# Designing a Minibinder Against Cas2

A phenylalanine on a strand of Cas2 offers its aromatic ring to an approaching partner, in a site that also holds valines, tyrosines and charged side chains. What should a binder set against such a surface? Our target is this CRISPR-associated endoribonuclease from Aquificota, and our binder is a helical protein of 71 residues.

Target sequence: MAMKNWVIVYDISDNKNRLKVARILKTAGFHIQRSTFYITDMGKNQVEKLVDRLRPYLNEKTDRFFVYPVEDMEVAEGYFIKPWDIFVI

Starting binder: SEYEEFMLFLMEKLGLPDPLKVTEKQLADIEVEAGENYVKENGEKAEKKAKQIGKIIRAIILKFVKEKRAQ

The two are predicted to dock like this:
Amino acid sequence: MAMKNWVIVYDISDNKNRLKVARILKTAGFHIQRSTFYITDMGKNQVEKLVDRLRPYLNEKTDRFFVYPVEDMEVAEGYFIKPWDIFVI
Amino acid sequence: SEYEEFMLFLMEKLGLPDPLKVTEKQLADIEVEAGENYVKENGEKAEKKAKQIGKIIRAIILKFVKEKRAQ
């Protein structure tokens, strides 16, 4: 299984949930800018488990949450986890 | 496309809502800011990794900008 890097970008309307999501994401990656995180060296299954931890804090009616895999220094073939395919948001 | 939707949302969050208007200064600022945020979270010992991460984010954005300008 190939480890990949990921970019996560989101809009979370509830302030308490937004802070909780950011706190969890900091354990797995790092903050690039407000509501944008970069994760290094994580497999797809590990990312899916990470997202599962976040689902209680995501409201599919008001929030958006994107996860996209990237290669170091350049974008590889596009593979991404759609919000509606893996976690309905 | 899903890639385009992701990239437009990412760029909006980075303060670059129009890929046709992105400047070299804006790209440089994003690179520096990403690196600075990484050092802020991880300490000065992370400076080399922070520079790599800034370059990665810049490269991702720049690739998309070039694709849009070629259209």

Every structure and binding verdict here comes from computation, with nothing measured by experiment. Each round makes its swaps in the current lead, the best design so far.

## Round 1

Problem: With arginine in place of Leu10, does the binder gain or lose affinity?

Solution: It is predicted to lose affinity. Leu10, in the first helix, rests against target Val7 and Val9, while the variant cannot be placed reliably. A charged group probably suits that greasy patch poorly. We keep the starting design.

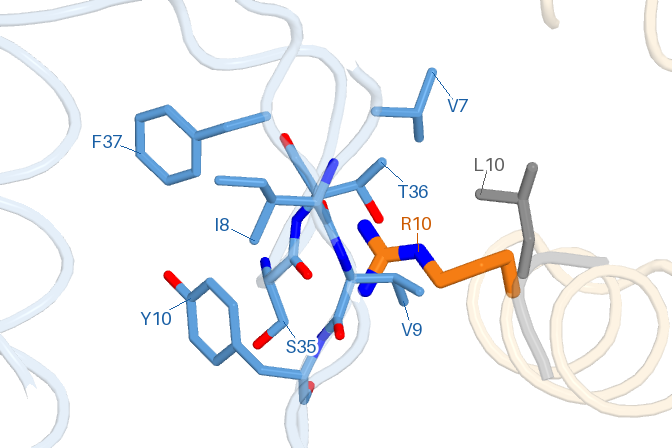
Arginine (orange) in place of binder Leu10 (gray), overlaid on the earlier pose, with target residues including Val7 and Val9 in blue. Here and below, any dashes link polar atoms that lie close in one sampled model; the discussion ignores those that don't recur across predictions.

## Round 2

Problem: With aspartate in place of binder Glu5, valine in place of Leu10 and phenylalanine in place of Lys55, is the complex more or less stable?

Solution: Less stable, by prediction, so we discard the swaps. In the current lead, Glu5 forms a salt bridge with target Arg64, and Lys55, in the third helix, meets target Met73. Shorter side chains at 5 and 10 may miss their partners, but the new arrangement is uncertain and no swap is isolated.

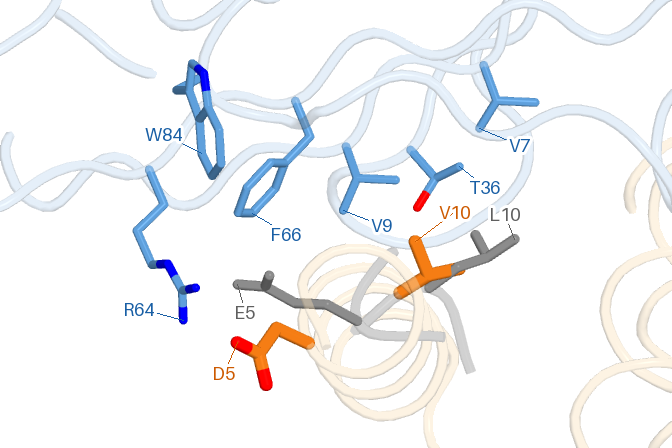
Valine in place of binder Leu10 and aspartate in place of Glu5, with target Val7, Val9 and Arg64.

## Round 3

Problem: If we introduce glutamine in place of binder Glu5, isoleucine in place of Leu10 and histidine in place of Tyr38, does binding go down?

Solution: Yes, predicted binding drops, and the current lead stays. Glutamine removes the charge facing target Arg64, isoleucine reshapes the side chain against the target valines, and histidine shrinks the ring beside target Phe30. Without a dependable structure, any could be responsible.

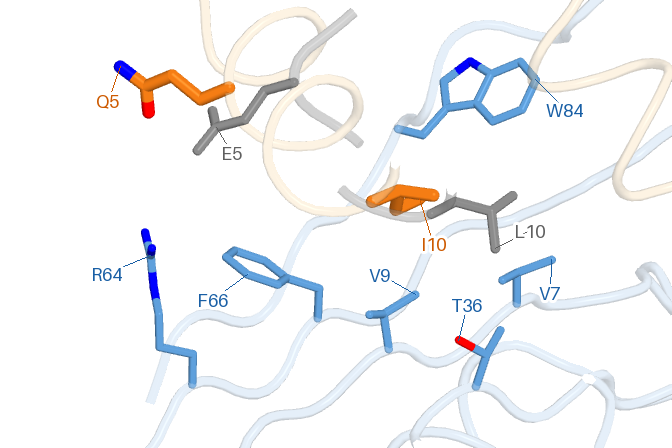
Isoleucine in place of binder Leu10 and glutamine in place of Glu5, with target Val7, Val9 and Arg64.

## Round 4

Problem: Does glycine in place of binder Lys13 raise or lower affinity?

Solution: Neither: predicted affinity is about level, and lysine stays. From the first helix, Lys13 touches target Val9 and forms a salt bridge with Asp11. The variant's contacts are unresolved, but the outcome suggests that this bridge is dispensable.

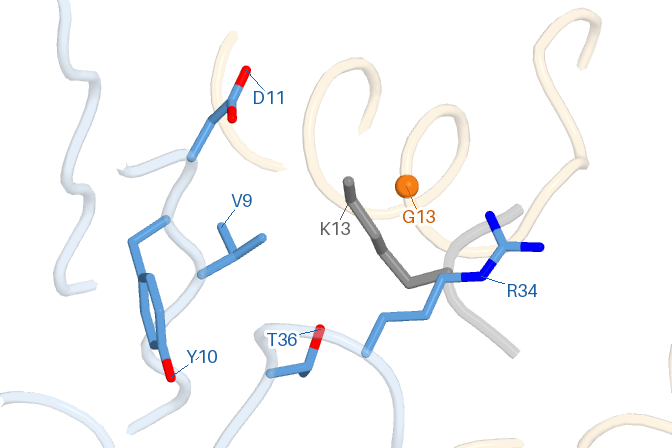
Glycine in place of binder Lys13, with target Val9, Asp11 and Arg34.

## Round 5

Problem: Would tyrosine in place of binder Glu33 make the complex more or less stable?

Solution: About equally stable in the model. Both side chains reach from a loop to target Gln33, and binder Ile60 picks up target Ile81 without evident benefit. The swap is not kept.

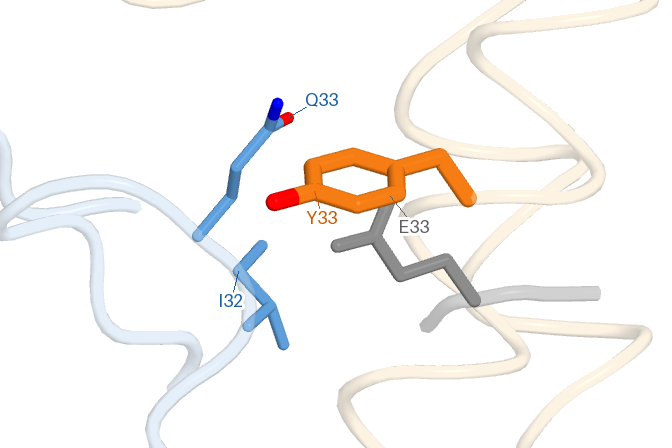
Tyrosine in place of binder Glu33, with target Ile32 and Gln33.

## Round 6

Problem: Suppose we put tryptophan in place of binder Phe9. Does binding fall?

Solution: Yes, it is expected to fall. Phe9, in the first helix, nestles among target Val9, Tyr10, Asp11, Arg64 and Phe66. The variant finds no convincing placement, perhaps because its double ring is too large for that space. Phenylalanine stays.

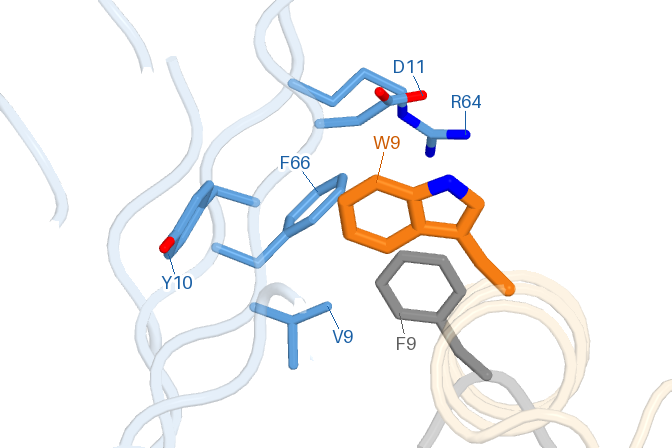
Tryptophan in place of binder Phe9, with target Val9, Asp11, Arg64 and Phe66.

## Round 7

Problem: Is affinity gained or lost with phenylalanine in place of binder Glu2?

Solution: Lost, according to the prediction, so glutamate remains. Glu2, at the start of the first helix, only grazes target Trp84, and the variant's position is uncertain. These contacts do not explain the loss.

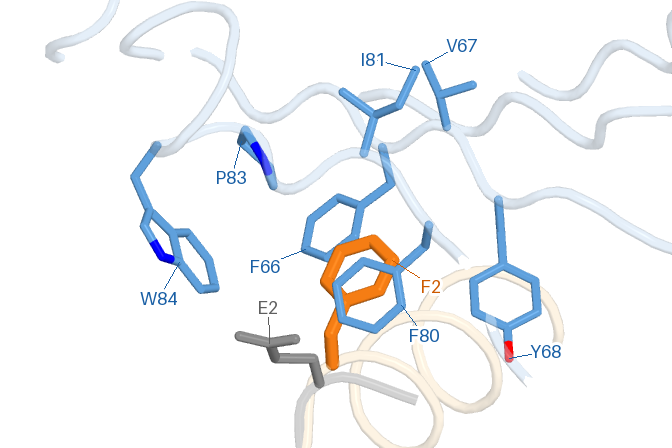
Phenylalanine in place of binder Glu2, overlaid on the earlier pose, with target Tyr68, Phe80 and Trp84.

## Round 8

Problem: With phenylalanine in place of binder Leu14, is the complex more or less stable?

Solution: More stable, as modelled, and this becomes the current lead. Both residues lie against target Gln33 from the first helix. Elsewhere, binder Lys13 gains a hydrogen bond to the backbone of target Tyr10, and binder Glu41 meets target His31. The larger ring may help seat the binder as a whole.

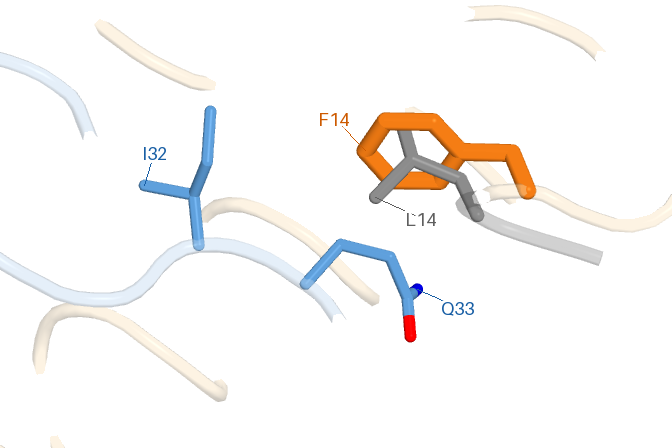
Phenylalanine in place of binder Leu14, with target Ile32 and Gln33.

## Round 9

Problem: If we introduce lysine in place of binder Tyr3, does binding go down?

Solution: No, predicted binding holds steady, and tyrosine stays. In the first helix, Tyr3 touches target Tyr68 and Phe80; lysine keeps only Tyr68. The binder shifts and its Tyr38 reaches target Ile32, which may compensate.

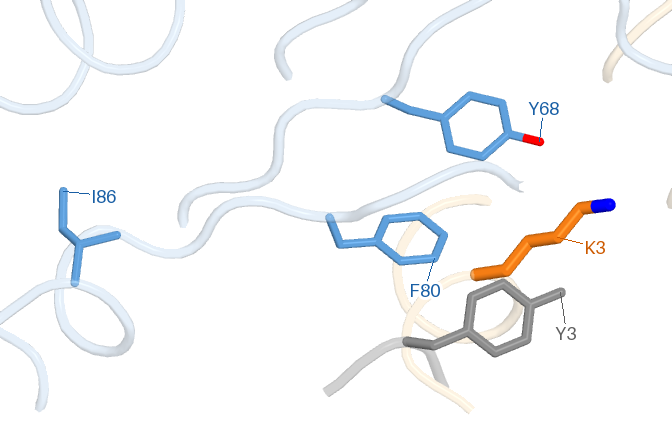
Lysine in place of binder Tyr3, with target Tyr68, Phe80 and Ile86.

## Round 10

Problem: Does the binder gain or lose affinity with leucine in place of Asn42?

Solution: It loses a great deal of predicted affinity, so asparagine stays. Asn42, in the second helix, leans on target Phe30. Leucine might seem a natural partner for that ring, yet no trustworthy arrangement emerges. The old contact alone cannot explain so large a drop.

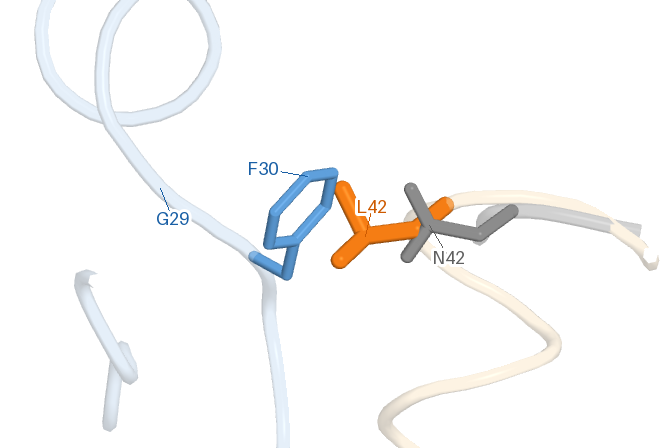
Leucine in place of binder Asn42, overlaid on the earlier pose, with target Gly29 and Phe30.

## Round 11

Problem: What happens to the complex's stability with leucine in place of both binder Glu2 and Lys13, and aspartate in place of Glu33?

Solution: Computed stability falls, and the current lead stands. Binder Leu13 keeps target Val9 and makes a backbone hydrogen bond to Arg34, but gives up the bonds to Asp11 and Tyr10. Binder Asp33 loses the hydrogen bond to target Gln33, while position 2 trades target Ile86 and Val88 for Phe80. Binder Glu5 also loses its bridge to target Arg64. Together, the polar losses may outweigh packing gained elsewhere.

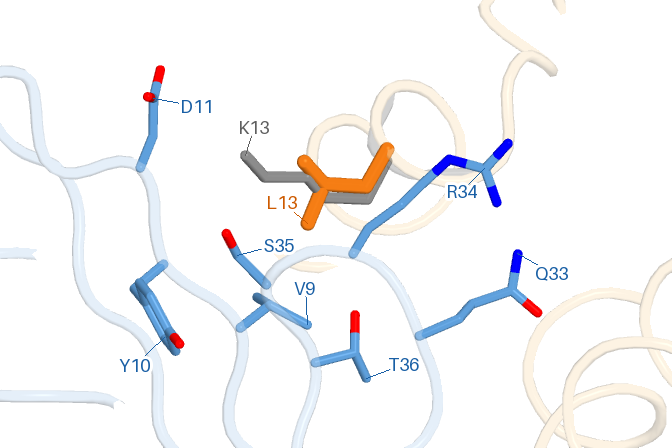
Leucine in place of binder Lys13, with target Val9, Tyr10, Asp11 and Arg34.

## Round 12

Problem: Does methionine in place of binder Glu41 add affinity or cost it?

Solution: Neither, by prediction, and glutamate stays. Both side chains meet target His31 from the second helix, so charge seems unimportant here. Binder Leu10 regains contact with target Val9, to no clear advantage.

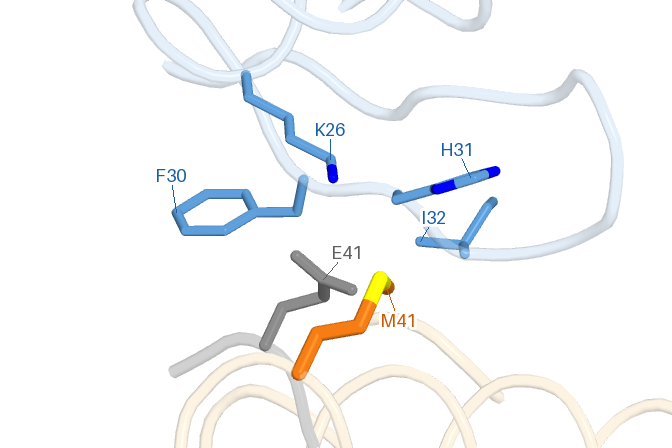
Methionine in place of binder Glu41, with target Phe30 and His31.

## Round 13

Problem: Would the complex be more or less stable with alanine in place of binder Gly35?

Solution: More stable in the prediction, and we carry the swap forward. Neither loop residue touches the target consistently, so contacts offer no explanation. Alanine restricts the backbone more than glycine does and may steady the loop.

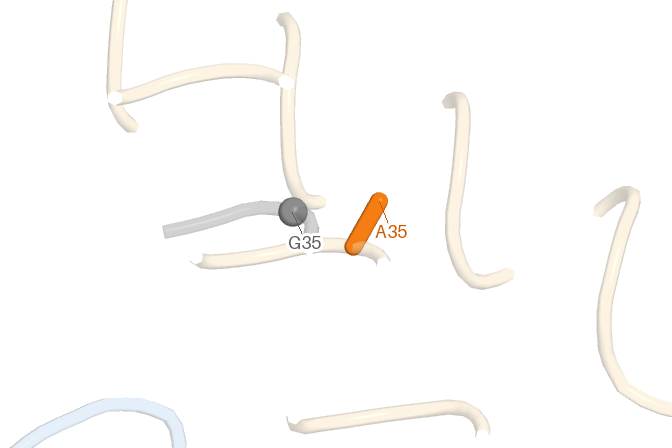
Alanine in place of binder Gly35, with no target residue near enough to draw.

## Round 14

Problem: Take tyrosine in place of binder Glu12, alanine in place of Glu33 and leucine in place of Ile60. Does binding drop?

Solution: Yes, modelled binding drops, and none is kept. Position 12 only brushes target Arg34 either way. Alanine forfeits the hydrogen bond to target Gln33. In the third helix, position 60 moves from target Val70 to Ile81, and binder Ile57 loses target Tyr38. Either the loop or the helix could account for the decline.

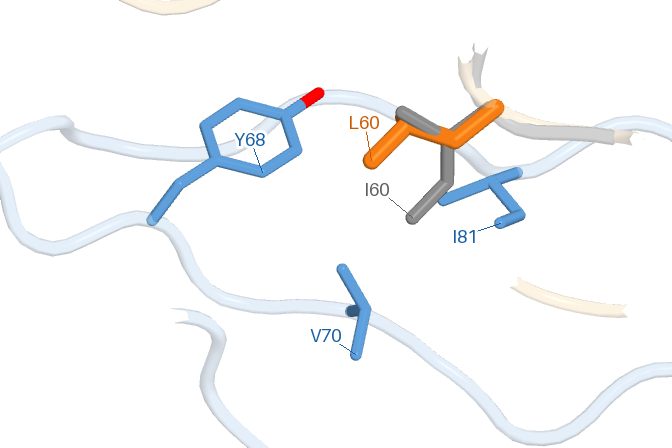
Leucine in place of binder Ile60, the old binder overlaid on the new pose, with target Tyr68, Val70 and Ile81.

## Round 15

Problem: Does affinity rise or fall with glycine in place of binder Glu5, valine in place of Ile60 and glutamine in place of Lys63?

Solution: Predicted affinity falls sharply, leaving the current lead unchanged. Glu5 lies against target Phe66 and Ile60 against target Val70, while Lys63 has no lasting partner. The variant's contacts cannot be assigned. Glycine may loosen the first helix and valine may weaken packing, but we cannot separate the effects.

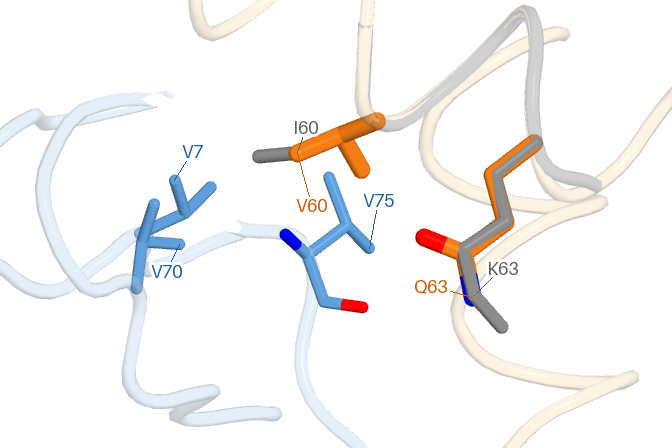
Valine in place of binder Ile60 and glutamine in place of Lys63, overlaid on the earlier pose, with target Val7, Val70 and Val75.

## Round 16

Problem: With glutamine in place of binder Lys13, tryptophan in place of Phe14 and proline in place of Ala34, is the complex more or less stable?

Solution: Far more stable, as predicted, and we keep all three. Where Phe14 meets only target Gln33, Trp14 spreads across Ile32, Gln33, Arg34 and Thr36, and hydrogen-bonds to Thr36. Binder Gln13 rests on target Val9 and Asp11, giving up lysine's salt bridge and hydrogen bond but removing a positive charge near target Arg34. In the loop, Ala34 skims target Ile32, whereas Pro34 sits against target Phe30.

The binder also shifts. Its Tyr3 and Phe6 reach target Met73, and its Val32 reaches target Phe30, while its contact from Glu5 to target Phe66 and its hydrogen bonds to target Gln33 and Ile32 disappear. Broader packing, less repulsion and a stiffer loop may all contribute; no swap earns the credit alone.

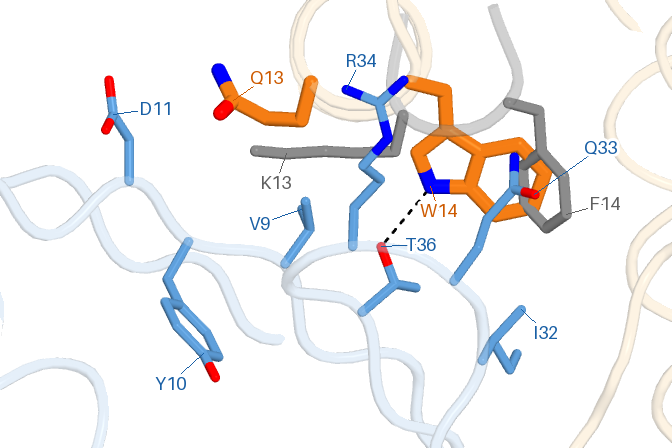
Glutamine in place of binder Lys13 and tryptophan in place of Phe14, with target Val9, Asp11, Gln33, Arg34 and Thr36.

## What does Cas2 want from a binder?

The best design comes from round 16 and is predicted to bind far better than the start. It carries Gln13, Trp14, Pro34 and Ala35.

Final binder: SEYEEFMLFLMEQWGLPDPLKVTEKQLADIEVEPAENYVKENGEKAEKKAKQIGKIIRAIILKFVKEKRAQ

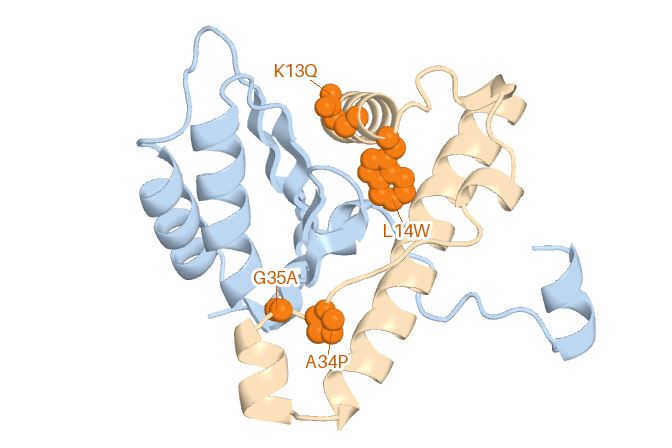
The whole final complex, with the target pale blue, the binder pale orange and side chains that differ from the start as orange spheres.

The predictions favor a first helix that lays hydrophobic side chains on the target's strands. Binder Phe6, Phe9 and Leu10 together cover target Val7, Val9, Phe66 and Tyr68. Position 14 favors a large aromatic residue, and in the best combination it is tryptophan, bonded to target Thr36, beside a neutral glutamine at 13.

The other focus is target Phe30, our opening ring, surrounded by binder Val32, Pro34, Ala35, Tyr38, Lys49, Ala50 and Ile53. A less flexible loop appears favored here, and the backbone of binder Glu33, Glu36 and Asn37 hydrogen-bonds to the target's backbone. The third helix adds nonpolar packing, with Ile53 and Ile57 on target Tyr38 and Ile60 on target Met73, while its Lys63 pairs with target Glu74.

In the binder, the predictions disfavor arginine at 10, tryptophan at 9, phenylalanine at 2 and especially leucine at 42. Swaps at Glu5 and Ile60 also fare poorly, though only ever in company with others. Extra bulk or greasiness is therefore no general recipe: each side chain has to suit the patch it faces.